# A nanobody against an Rhs element protein

A glutamate sits on a strand of this Rhs element protein from Enterobacteriaceae, its charge exposed beside a sheet of leucines, isoleucines and aromatic rings. This sheet was the site for a 118-residue nanobody. All structures and binding outcomes described here were computed, and none was measured in an experiment.

Target: MNEAKEKDLGTYKKSTLKTEKITRGLFSNDEITLIYFSEYSKRIVQEVFVFNVEDKKVKLKGYRYDSIN

Starting nanobody: QVQLVESGGGLVQPGGSLRLSCAASGFTVSEAFMNWYRQVPGQGLEWVTSISLLGSTLYADSVKGRFTVSRDNPKSTVSLQMNSLKPEDTGVYYCMAILLPGGVKLHWGQGTQVTVSS

In silico complex, binder last:
């Protein structure tokens, strides 16, 4: 976790996976999107992780979090 | 402490089958994005298949229809059934877990050797 995220959210406590979505592309790589509701010491957030397979390796292609309280 | 241990590798003839297992400890296997990779001689490390937290599967084109990934949550294992094996499937197979909230953490096993040769 980078310094900016740690200052904003505090320390990780727990999370629940809420959504898993697979996007299959006709002209692009398949993606898996994982959406969590996560509790950190300072805030409760939605965390979104987007993975694909690129160059024969699983890559984290996107990450964001948004407050939900 | 997170640990992954692969087993089930061996020597088989072309057209044969093997079943690999990955025993996981230190985390709940259904809470991780579980992956199989392989290191093929003369090539880099390459992704083979994944099984997601809710059980969806993805396969590399080179193994579709021949390999099946599955997960047994009570036994804390992920398995890779490999059928119709070819010499180009020869390599060291690794189980890899991606653990997500609280940071993106990758954990690798030490690998199991698969050799497909006449």
């Amino acid at each position: 976790m980078n310094e900016a995220k740690e200052k904003d959210l505090g320390t990780y406590k727990k999370s629940t996976l809420k959504t898993e979505k697979i996007t299959r592309g006709l002209f692009s790589n398949d993606e898996i999107t994982l959406i969590y509701f996560s509790e950190y010491s300072k805030r409760i957030v939605q965390e979104v992780f987007v993975f694909n397979v690129e160059d024969k390796k699983v890559k984290l292609k996107g990450y964001r979090y948004d407050s939900i309280n | 402490q997170v640990q992954l241990v692969e087993s089930g590798g061996g020597l088989v003839q072309p057209g044969g089958s093997l079943r690999l297992s990955c025993a996981a400890s230190g985390f709940t296997v259904s809470e991780a994005f579980m992956n199989w990779y392989r290191q093929v001689p003369g090539q880099g490390l390459e992704w083979v298949t994944s099984i997601s937290l809710l059980g969806s599967t993805l396969y590399a084109d080179s193994v579709k229809g021949r390999f099946t990934v599955s997960r047994d949550n009570p036994k804390s294992t992920v398995s890779l059934q490999m059928n119709s094996l070819k010499p180009e499937d020869t390599g060291v197979y690794y189980c890899m877990a991606i653990l997500l909230p609280g940071g993106v953490k990758l954990h690798w096993g030490q690998g199991t050797q698969v050799t497909v040769s006449s």

Numbering runs sequentially along each chain and follows no antibody scheme. Mutations are always in the nanobody, and the residues they touch belong to the target.

In the starting model, CDR2 surrounded that glutamate, target E20, while CDR3 lay across target Y36, F49 and F51. Framework Y37, E46 and W47 met the target around K56 to V58. Each variant was built on the current lead, initially the starting design, and compared with it.

## The sheet around target E20

The first variant was F33Y+L53Y. F33, in CDR1, had packed on target I32 and F51, while L53, in CDR2, touched L17 and L34 and hydrogen-bonded to E20 through its backbone. Predicted affinity was essentially unchanged, and the lead stayed. Y33 added L34, and nanobody S30 and E31 gained hydrogen bonds to the target, but Y53 kept only L17. Gains and losses may have cancelled.

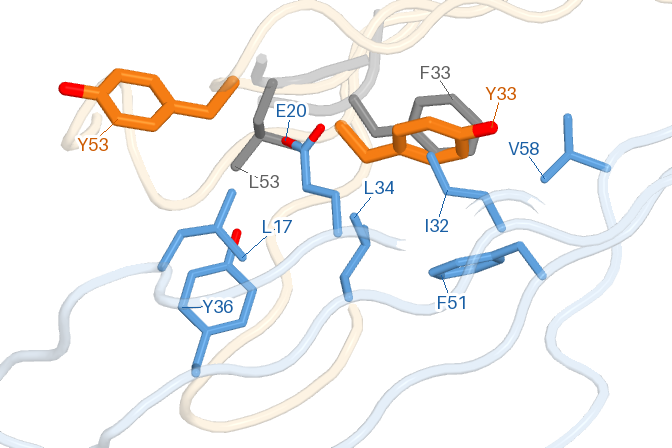
F33Y+L53Y near target L17, E20, I32, L34 and F51, with old side chains gray, new ones orange and target residues blue. In every panel, a dashed line is a polar contact in that particular model; the text counts only contacts that most of the models share.

L53Q+L58V changed the same leucine and another in CDR2 that rested on target I22 and I32. The modelled interaction got weaker. V58 kept both partners, whereas Q53 hydrogen-bonded to Y36 but lost L34 and E20. A polar amide may be a poor exchange on this greasy patch, though the shorter valine could share the blame.

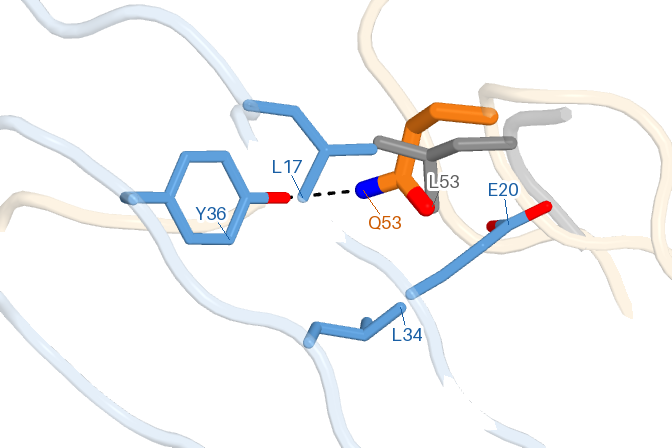
L53Q with target L17, E20, L34 and Y36.

L58Y+L100M replaced the leucine on target I22 and I32 along with a CDR3 leucine lying on Y36, F49 and F51. Predicted affinity fell sharply. The nanobody could not be placed reliably, so no contacts were available to implicate either mutation.

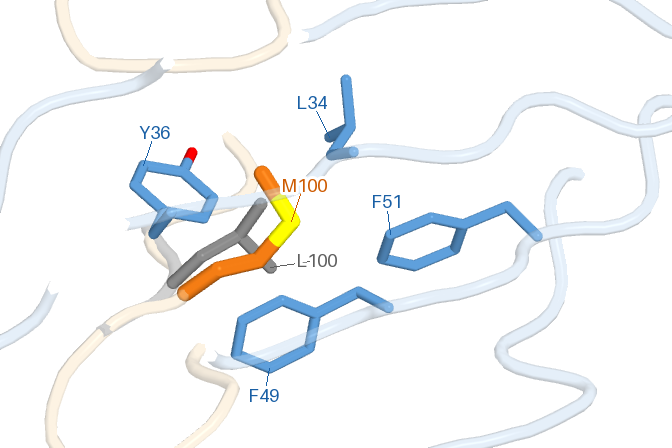
L100M with target L34, Y36, F49 and F51.

S52R+T57N altered two CDR2 residues: S52 hydrogen-bonded to target E20, and T57 only grazed R24. The pair was predicted to be severely damaging, again leaving the binding mode uncertain. Arginine complements glutamate in charge, but may have been too long for a space that a serine filled.

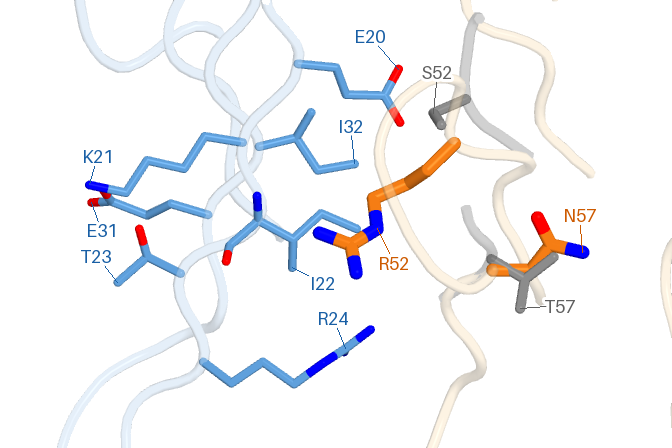
S52R+T57N overlaid on the earlier design's pose, near target E20, I22, R24 and I32.

S56G removed a CDR2 side chain that hydrogen-bonded to target E20 and touched I22. Predicted affinity increased, and this variant became the current lead. G56 bonded to E20 through its backbone, and nanobody L58 gained contact with R24. Glycine's conformational freedom may have let the loop settle differently.

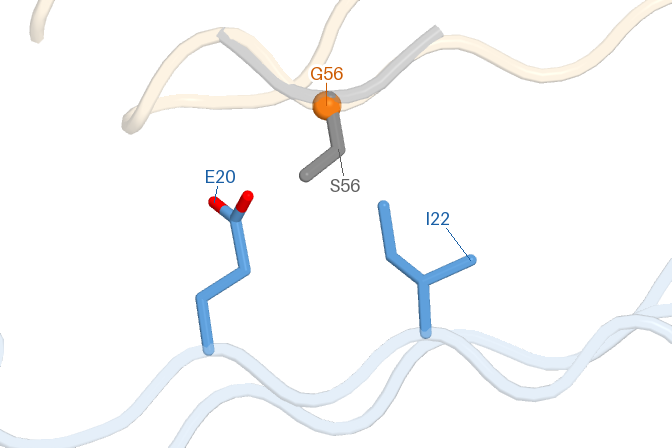
S56G with target E20 and I22.

## The CDR2 flank and the aromatic patch

T57Y+L58A+Y59L+L100M came next. In the lead, the T57 backbone bonded to target R24, L58 lay against I22, R24 and D30, Y59 brushed D30, and L100 covered Y36, F49 and F51. The modelled interaction became much weaker. Y57 preserved the backbone bond, but A58 hardly reached the target, L59 made no lasting contact, and M100 swapped Y36 for L34. Lost packing at position 58 was one plausible cause among several.

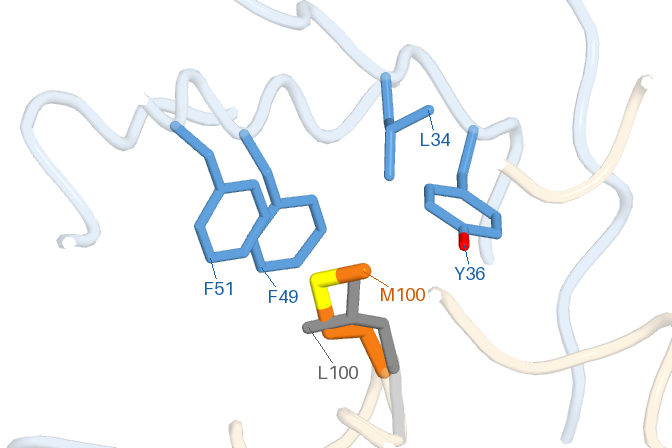
L100M beside target L34, Y36, F49 and F51.

L53S+Y59W+I98A+P101M spanned two loops. L53 had contacted target L17, L34 and E20, and Y59 had skimmed D30; in CDR3, I98 touched F51 and P101 touched S15, Y36 and F49. A large decrease in predicted affinity followed. W59 reached R24, but S53 and A98 had little or no contact, and M101 packed only on Y12. Uncovering several hydrophobic surfaces at once probably outweighed the additions.

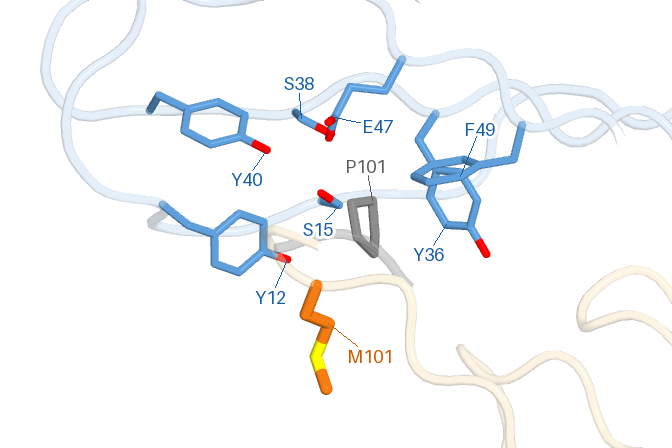
P101M with target Y12, S15, Y36 and F49.

Y59F+L100F took the hydroxyl from the tyrosine near target D30 and put a ring in place of the leucine on Y36, F49 and F51. This was predicted to be tolerated, without displacing the lead. F100 held all three partners and added L34, while F59 had no persistent contact and nanobody L58 lost R24. The patch apparently accepted a larger nonpolar group, with no net benefit in this pairing.

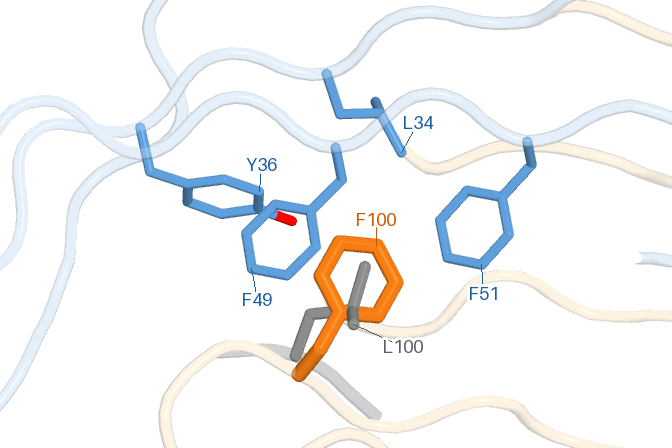
L100F with target L34, Y36, F49 and F51.

L53Y+Y59R revisited the leucine on target L17, L34 and E20 and the tyrosine at the edge of D30. Predicted affinity dropped steeply. Y53 again kept only L17, R59 brought its positive charge close to R24, and nanobody L58 lost its contact with that arginine. Since L53Y had been tolerated alongside F33Y, charge repulsion was the likelier culprit, although the backgrounds differed.

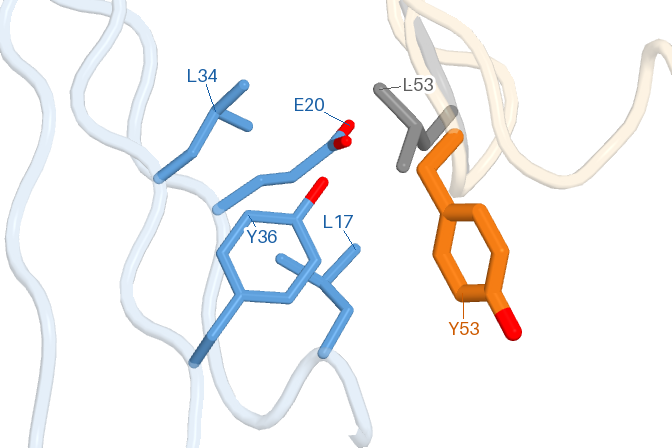
L53Y with target L17, E20, L34 and Y36.

G56N+L100P changed the glycine whose backbone bonded to target E20 and the leucine on the aromatic patch. The modelled interaction got stronger, and both mutations were carried forward. N56 hydrogen-bonded to E20 and touched I22, while P100 retained Y36, F49 and F51. Proline beside nanobody P101 may have stiffened CDR3 in a useful shape, but neither mutation was tested alone.

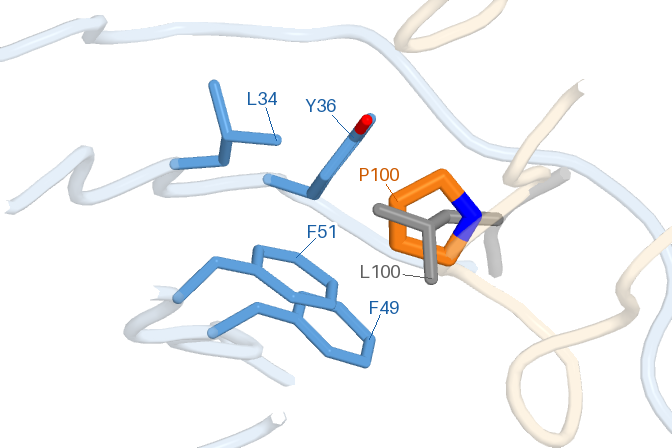
L100P with target L34, Y36, F49 and F51.

## The central strands beneath CDR2 and CDR3

L53F+V104L enlarged two hydrophobic residues: L53, on target L17, L34 and E20, and V104 of CDR3, on F49. The combination was predicted to be highly damaging. Yet F53 kept its partners and added Y36, and L104 added F51 and L60, though nanobody L54 lost L17. These contacts did not explain so large a decline.

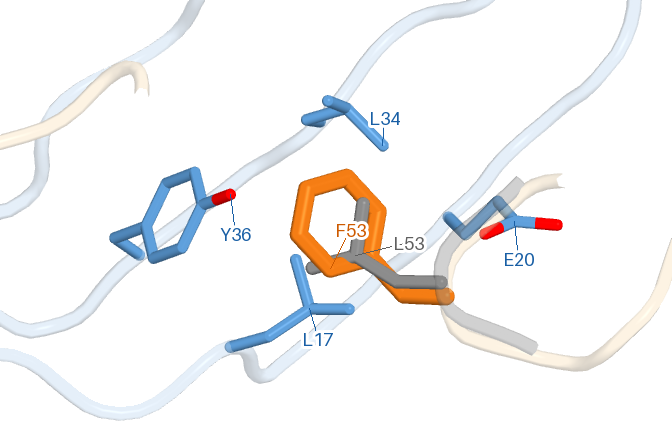
L53F beside target L17, E20, L34 and Y36.

S52P+N56G+L58D+P100L affected both side chains bonded to target E20, the leucine now resting on D30, and the proline on Y36, F49 and F51. Predicted affinity decreased greatly, and no dependable pose emerged. G56 and L100 simply restored the previous lead, so suspicion fell on the others. P52 could not donate a hydrogen bond, and D58 would have put a negative charge near target D30.

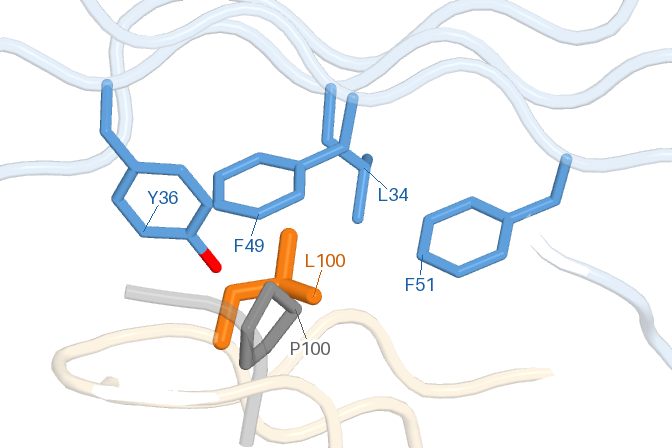
P100L with target L34, Y36, F49 and F51.

S52W alone replaced the serine hydrogen-bonded to target E20. The modelled interaction weakened. W52 packed on E20, I32, L34 and F51, but the hydrogen bond disappeared, and nanobody F33, L53 and T57 lost I32, L34 and R24, respectively. The indole seemed to gain surface by displacing its neighbours.

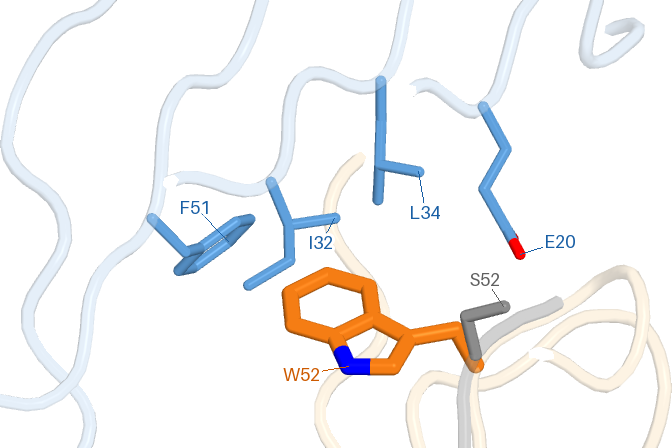
S52W with target E20, I32, L34 and F51.

P100Y+P101F exchanged both CDR3 prolines, the first on target Y36, F49 and F51 and the second on Y12, S15 and Y36. Predicted affinity was far lower. Y100 kept F49 and hydrogen-bonded to Y40 and E47, while F101 merely grazed Y12. Neither covered Y36 or F51, suggesting that the new polar bonds could not replace close nonpolar packing.

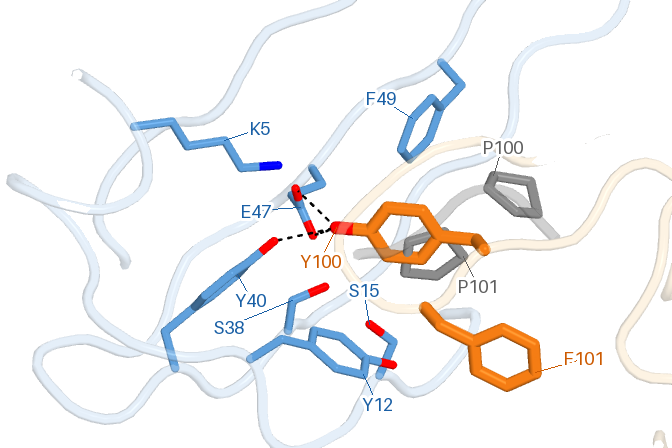
P100Y+P101F with target Y12, S15, Y40, E47 and F49.

N56S+T57S shortened the asparagine on target E20 and I22 and the threonine whose backbone bonded to R24. Predicted affinity held about level, so the lead was retained. S56 kept I22 but lost the E20 bond, and S57 kept the backbone bond. A side-chain link from position 56 to the glutamate therefore appeared dispensable.

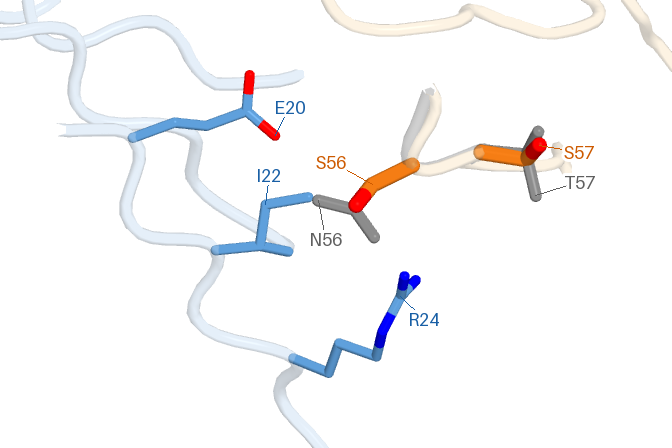
N56S+T57S with target E20, I22 and R24.

## CDR1 and the margins of the sheet

E31L+F33L+L53P+L58F reworked CDR1 and CDR2. E31 had no consistent partner, F33 touched target I32 and F51, L53 contacted L17, L34 and E20, and L58 touched D30. The set was predicted to be advantageous and became the current lead.

L31 packed on target S15, T16, L17 and Y36, with a backbone hydrogen bond to Y36, and F58 spread over I22, R24, D30 and I32. L33 kept only F51 and P53 only L34, so L17 and I32 had effectively passed to the new residues at 31 and 58. The backbone of nanobody G102 also bonded to target E47. Broader coverage probably helped, though no single mutation could be credited.

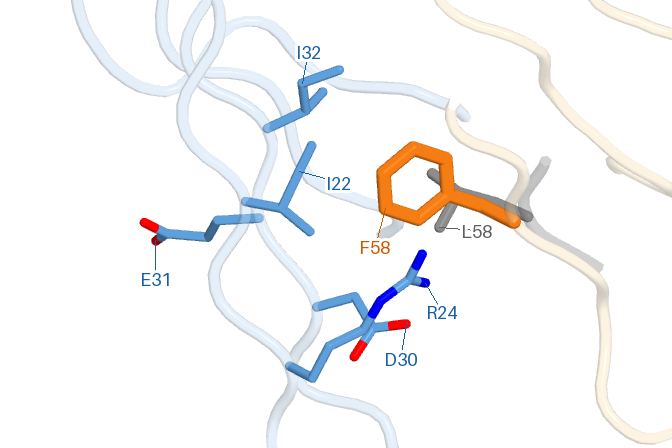
L58F with target I22, R24, D30 and I32.

L33V+N35Q+S52P+P101N touched all three loops. L33 had rested on target F51, N35 had brushed V58, S52 had bonded to E20, and P101 had packed on S15 and Y36. The modelled interaction was much weaker. Q35 packed on V58, but V33 left F51, P52 touched E20 and I32 without a hydrogen bond, and N101 met only Y12. Framework Y37 and E46 also lost target contacts, suggesting that the whole nanobody had shifted.

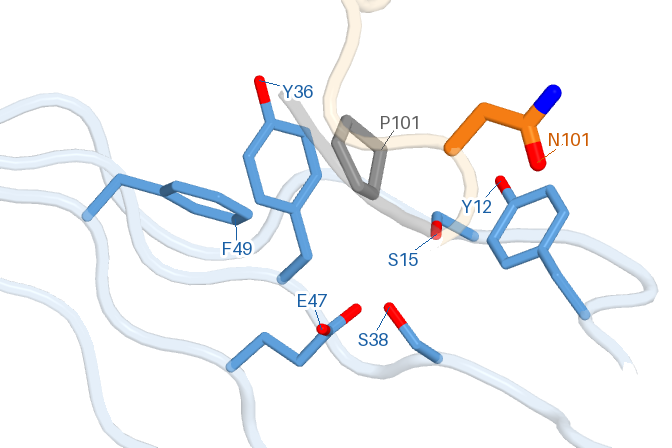
P101N with target Y12, S15, Y36 and F49.

## What the target wants from a binder

The best design carried E31L+F33L+L53P+S56N+L58F+L100P relative to the start. Its predicted affinity was far higher, and its interface was modelled with confidence.

Best nanobody: QVQLVESGGGLVQPGGSLRLSCAASGFTVSLALMNWYRQVPGQGLEWVTSISPLGNTFYADSVKGRFTVSRDNPKSTVSLQMNSLKPEDTGVYYCMAILPPGGVKLHWGQGTQVTVSS

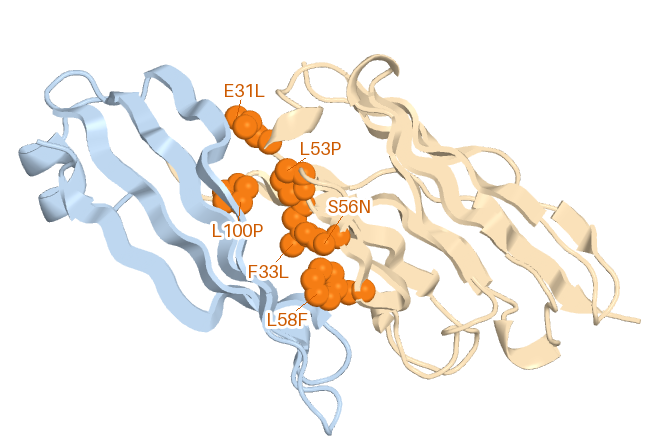
The whole final complex, with the target pale blue, the nanobody pale orange and side chains that differ from the start as orange spheres.

The predictions favored a small hydrogen-bond donor at nanobody position 52, facing target E20 with support from the L54 backbone. Every variant that replaced S52 fared worse, although only tryptophan was tested alone. Position 56 accepted glycine, serine or asparagine.

Around that polar centre, the models favored fitted nonpolar packing: leucine at 31 on target L17 and Y36, proline at 53 on L34, and phenylalanine at 58 on I22 and I32, all introduced together. Target Y36, F49 and F51 were best covered by prolines at 100 and 101, flanked by I98 and V104, though leucine and phenylalanine also fitted at 100. Framework Y37, E46 and W47 held the target's K56 to V58 edge through hydrogen bonds, packing and a salt bridge, but were never varied.

The predictions argued against bulk at 52, small polar or amide side chains at 53, trimming 58, replacing P101, and placing like charges near target R24 or D30. Most of those warnings came from combined mutations. Extra contacts alone did not ensure a stronger modelled interaction, and the preferred design kept the hydrophobic sheet covered while leaving E20 its hydrogen-bond partners.